# Exploring a nanobody interface with nucleoid-associated protein GX546_01680

The target is nucleoid-associated protein GX546_01680 from an Acholeplasmataceae bacterium: MNRDMIKKLQKLQKEMQEAQEKIELTEFIGRASGCEVVMQGNRRLLDVTITKELLEDVEILEEVIIVAVNDALNQIDDTTEKVMGKYASMGGFGF

The starting nanobody, numbered sequentially along its chain, is: QVQLQESGGGLVQAGGSLRLSCAASGNPRRIHTMGWYRQAPGKEREFVAAINLLGDTNYADSVKGRFTISRDNAKNTVYLQMNSLKPEDTAVYYCASNFIGYWGQGTQVTVSS

All structures here are computed, and the effects on binding are estimates that no experiment has tested.

## CDR2 and CDR3 around the target's Q40 and L25

The first candidate carries N52D in CDR2, and predicted affinity decreases sharply. N52 hydrogen-bonds to target Q40 and rests against target L46, whereas the variant has no reliable docked position. Aspartate keeps the shape but loses the amide's hydrogen-bond donor and puts a charge beside a leucine, either of which could be costly.

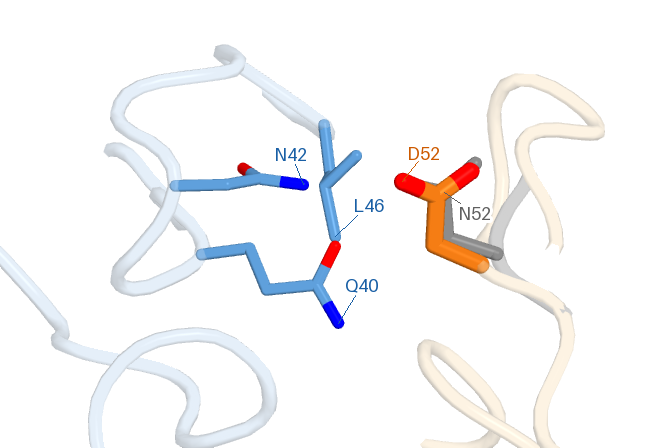
N52D overlaid on the earlier pose near target Q40, N42 and L46, with the old side chain gray, the new one orange and target residues blue. Only one of the repeated predictions is pictured each time, with dashes for its possible hydrogen bonds; the text follows the consensus of the predictions, so the two can differ.

A50Q, also in CDR2, makes a much poorer predicted binder. A50 only grazes target L25, and with glutamine the binding mode becomes uncertain. The spot may suit a small, nonpolar side chain.

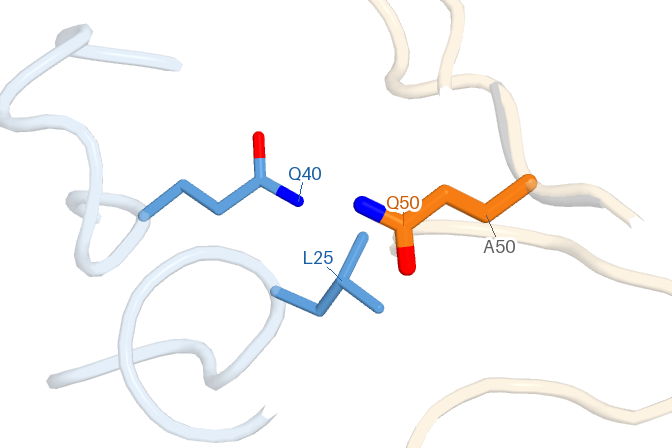
A50Q overlaid on the earlier pose near target L25 and Q40.

Pairing N52F with F99Y in CDR3 is predicted to destabilize the complex greatly. Phenylalanine cannot reproduce N52's hydrogen bond to target Q40, and tyrosine adds a hydroxyl to the ring that lay against target T26. No dependable complex emerges, and the two effects cannot be separated.

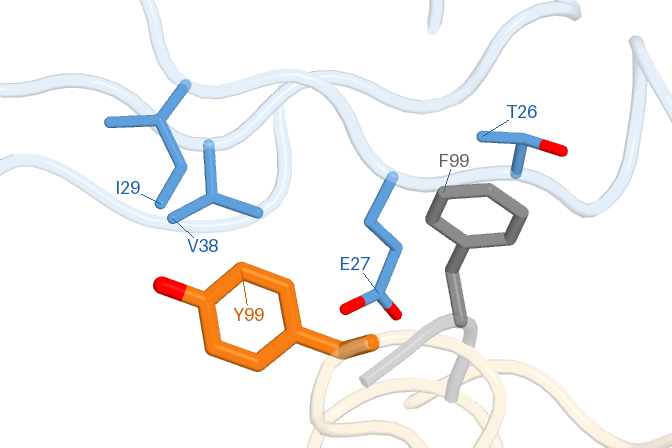
F99Y with target T26, E27, I29 and V38.

With A50S, N98S and F99L together, the modelled interaction gets far weaker. The original residues touch target L25, E27 and T26, respectively. The variant cannot be placed convincingly, so which change matters is unclear.

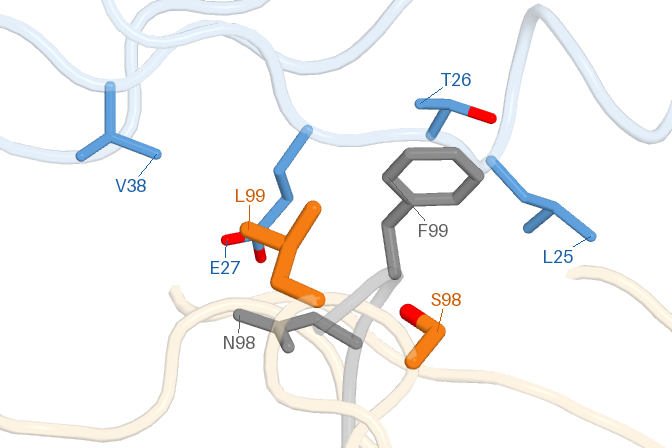
F99L and N98S overlaid on the earlier pose near target L25, T26, E27 and V38.

## CDR1 and the strand contacts

P28T in CDR1 is predicted to boost binding and joins the working design. Neither proline nor threonine touches the target consistently. Elsewhere, binder T33 loses its backbone hydrogen bond to target E27, and binder D61 approaches the like-charged target E21. These contacts don't explain the gain, though removing proline may let the loop settle differently.

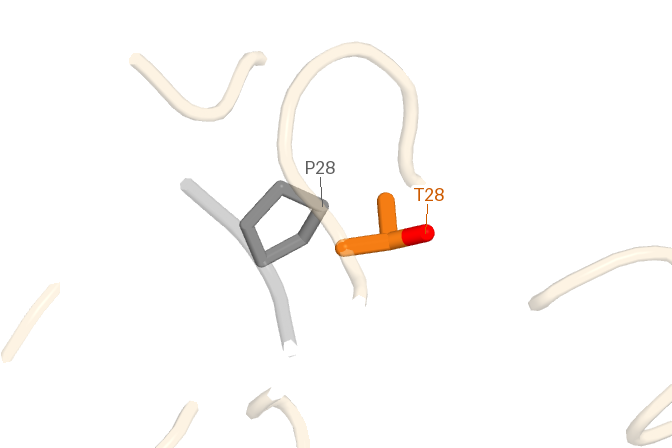
P28T, with no target residue close enough to draw.

Predicted affinity decreases with L54F in CDR2, so leucine stays. Both side chains lie against target R44 and L46, but neighboring binder L53 loses its contact with L46. Farther off, binder D61 and K64 form salt bridges with target K14 and E21, while D61 nears the like-charged target E18. The larger ring may shift the nanobody into a less favorable fit.

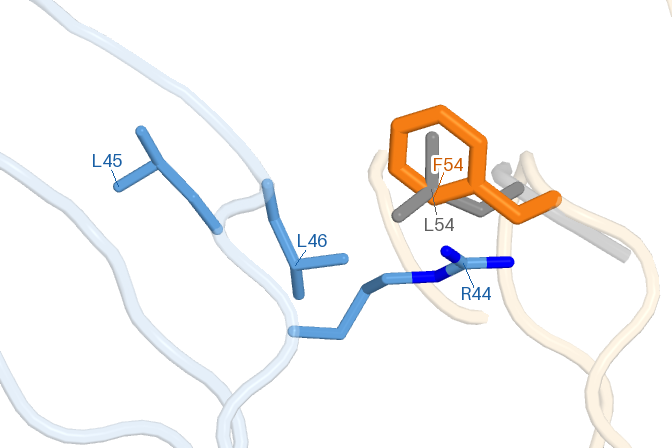
L54F with target R44, L45 and L46.

The next candidate combines N52T and F99Y and is a far poorer predicted binder. F99 now lies against target L25 and T26, while N52 still meets Q40 and L46. The variant's placement is unresolved. Threonine may be too short to reach Q40, but the tyrosine could also contribute.

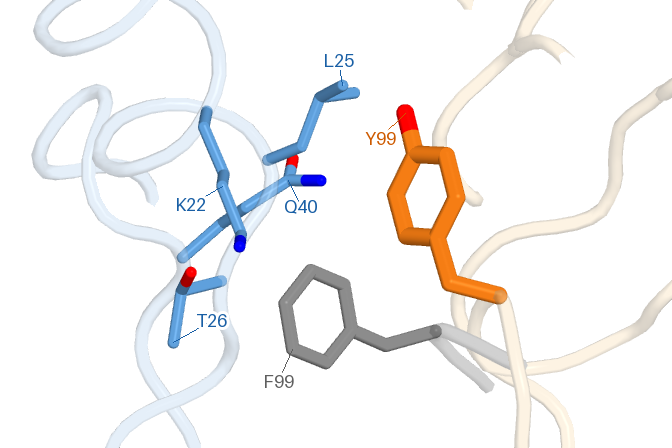
F99Y overlaid on the earlier pose near target K22, L25, T26 and Q40.

## CDR1 and CDR3 around the target's E27 and D47

R30S with N98F leaves predicted affinity about the same, and neither is adopted. Serine gives up R30's salt bridge to target D47 and hydrogen bond to T49. Binder position 98 trades a glancing contact with target E27 for one with L25. Either the arginine's bonds matter little or the substitutions offset each other.

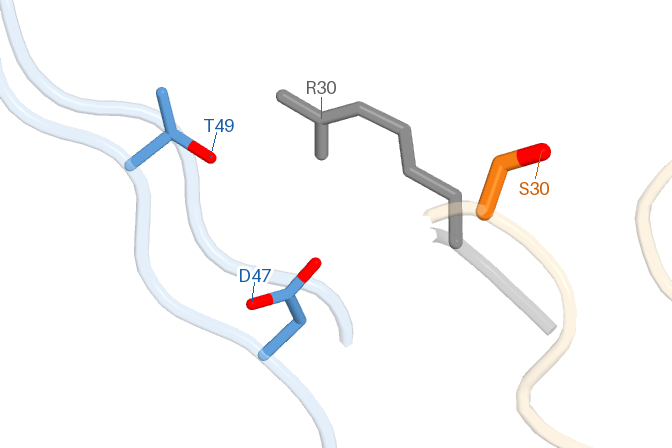
R30S with target D47 and T49.

When L53V, N98F and F99S come together, the modelled interaction gets stronger, and all three enter the working design. V53 keeps the contact with target L46, while F98 finds no lasting partner in this model. S99 exchanges the ring's contacts with target L25 and T26 for a hydrogen bond to E27.

Binder T33 also regains its backbone bond to target E27, and binder D61 moves away from target E21, although R30 loses its bonds. Better hydrogen bonding around E27 is a plausible explanation, but no single substitution can take the credit.

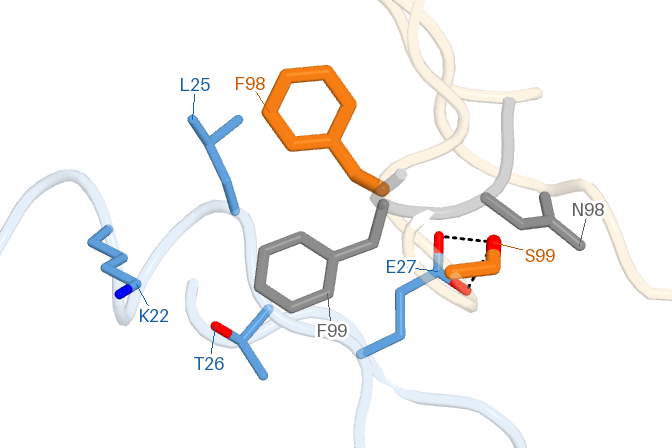
F99S and N98F with target K22, L25, T26 and E27.

Predicted binding holds steady with R30T and S99N, which are not kept. Neither residue at binder position 30 engages the target steadily. N99 touches target E27 without serine's hydrogen bond, suggesting that this particular bond is dispensable.

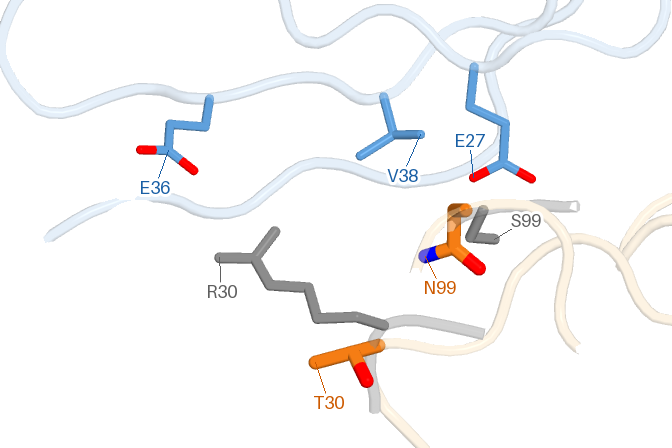
S99N and R30T with target E27, E36 and V38.

T33H, A50S and D56Q are together predicted to diminish binding severely. T33 hydrogen-bonds to target E27 and Q40, A50 brushes target L25, and D56 forms a salt bridge with target R44. The variant has no trustworthy binding mode. Histidine may crowd the hydrogen bonds and glutamine removes the salt bridge's negative charge, but neither is tested alone.

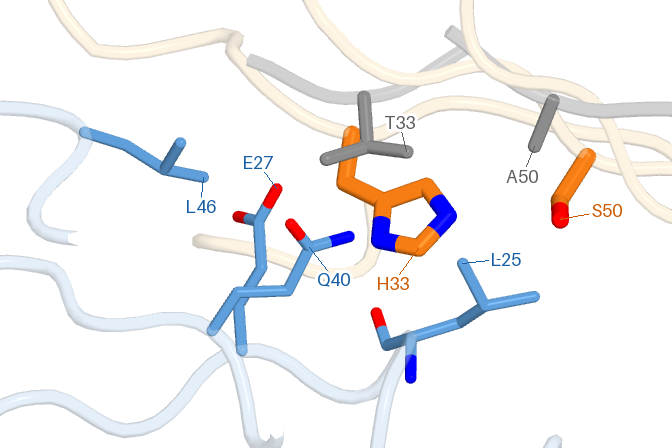
T33H and A50S with target L25, E27, Q40 and L46.

Predicted affinity decreases steeply for A50K, F98M and S99D, and the model cannot settle on a complex. A long, charged lysine replaces the alanine beside target L25, and an acid replaces the serine bonded to target E27. F98 had no stable contact to lose. Position 50 is a suspect, given the result for A50Q.

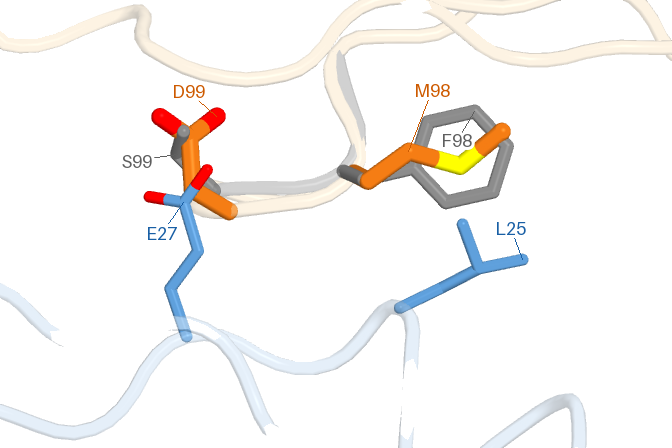
S99D and F98M overlaid on the earlier pose near target L25 and E27.

S99E alone makes little difference to predicted binding, and serine stays. Glutamate lies against target T26 and E27 and hydrogen-bonds to E27's backbone, while binder R30 recovers its salt bridge with target D47. An acid can apparently fit here, perhaps because it can engage the backbone of its like-charged neighbor.

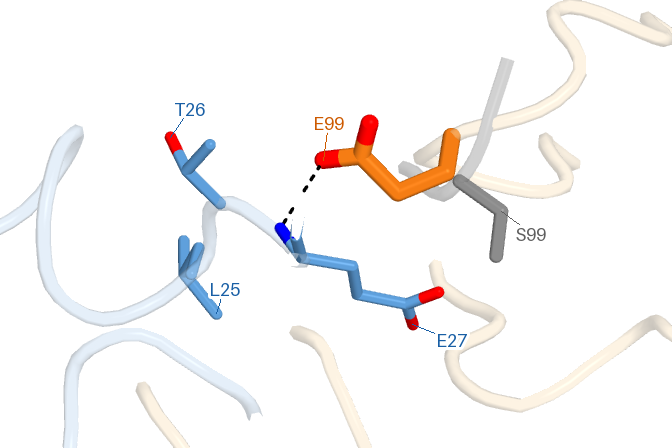
S99E with target L25, T26 and E27.

## The target helix and the surrounding nanobody loops

N58K in CDR2 with I100G in CDR3 is predicted to stabilize the complex, and both are carried forward. N58 touched only target L25. Lysine retains that contact, reaches along E21 and forms a salt bridge with E24, while binder position 100 stays clear of the target before and after. A long, positive side chain suits this acidic helix and is the likelier cause, though glycine could help by altering its loop.

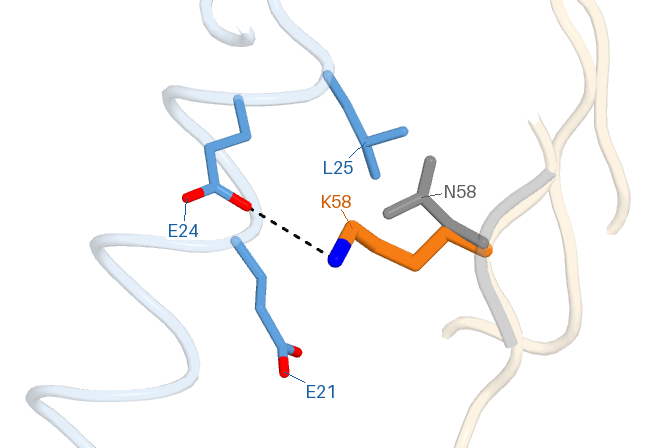
N58K with target E21, E24 and L25.

R30S, I31V and G101D give a comparable predicted binder, leaving the working design unchanged. None of these positions makes sustained contact with the target in either version, which fits the neutral result.

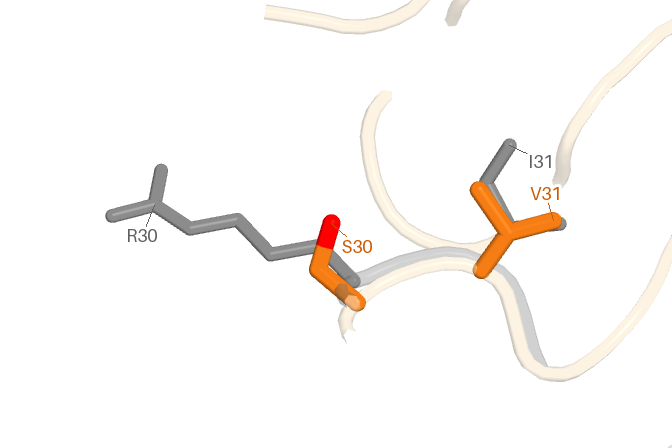
R30S and I31V, with no target residue close enough to draw.

The modelled interaction gets much weaker with N52M, L54W and K58H. The outgoing residues supply the hydrogen bond to target Q40, contacts with R44 and L46, and the salt bridge to E24. Methionine lacks the amide, tryptophan is much bulkier, and histidine is shorter and usually neutral. With no credible docking, their separate costs are unknown.

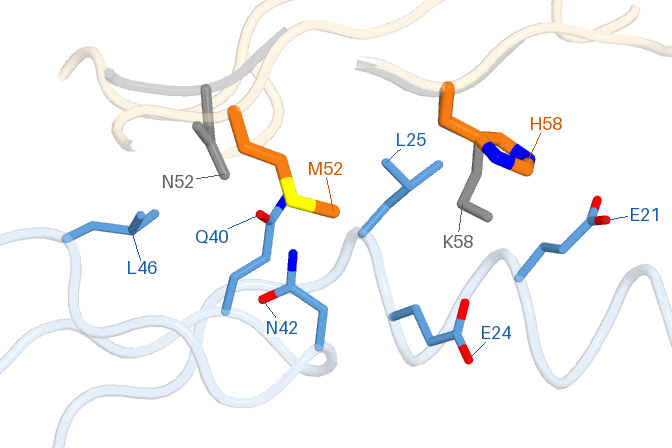
K58H and N52M overlaid on the earlier pose near target E21, E24, L25, Q40, N42 and L46.

T33Y in CDR1 is predicted to diminish binding greatly. Threonine hydrogen-bonds to target E27 and Q40, including a backbone bond to E27, while the tyrosine variant has no well-defined placement. Like histidine earlier, the ring is probably too large for this close-fitting polar site.

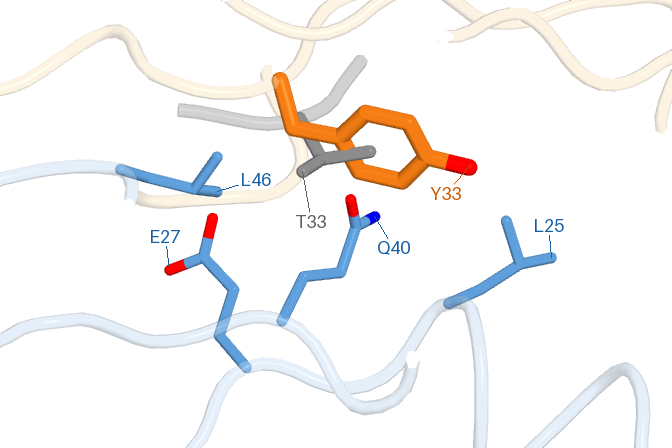
T33Y with target L25, E27, Q40 and L46.

## What the target wants from a binder

The best design overall carries P28T, L53V, N58K, N98F, F99S and I100G: QVQLQESGGGLVQAGGSLRLSCAASGNTRRIHTMGWYRQAPGKEREFVAAINVLGDTKYADSVKGRFTISRDNAKNTVYLQMNSLKPEDTAVYYCASFSGGYWGQGTQVTVSS

It is a far better predicted binder than the starting nanobody, although its interface is modelled with only moderate confidence.

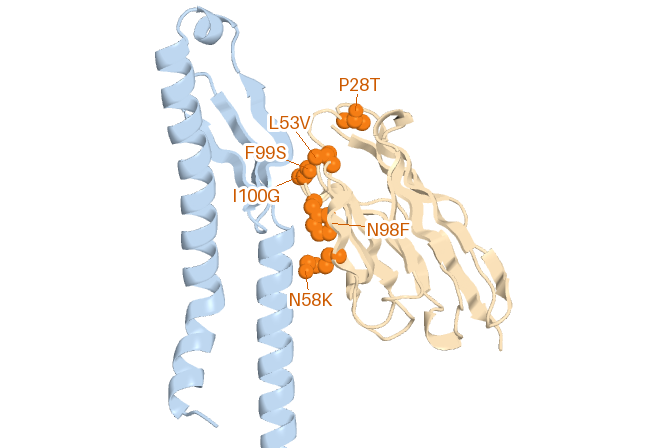
The whole final complex, with the target pale blue, the binder pale orange and side chains that differ from the start as orange spheres.

The predictions favor compact, neutral hydrogen-bonding residues at the center: binder T33 facing target E27 and Q40, and binder N52 facing Q40. Around them, binder H32 lies against target V38 and L46 and hydrogen-bonds to D47. The aliphatic V53 and L54 also cover target L46, while binder F47 and, in this model, F98 meet target L25.

At the edges, the models favor complementary charges: binder K58 with target E24, D56 with target R44, and R29 with target D47. They also prefer threonine to proline at binder position 28. Position 99 accepts serine, asparagine or glutamate, and position 30 appears tolerant.

The predictions argue against rings at binder positions 33 and 54 and against replacing N52 or A50. Every candidate that changes 33, 50 or 52 fares far worse, though only T33Y, A50Q and N52D show this in isolation.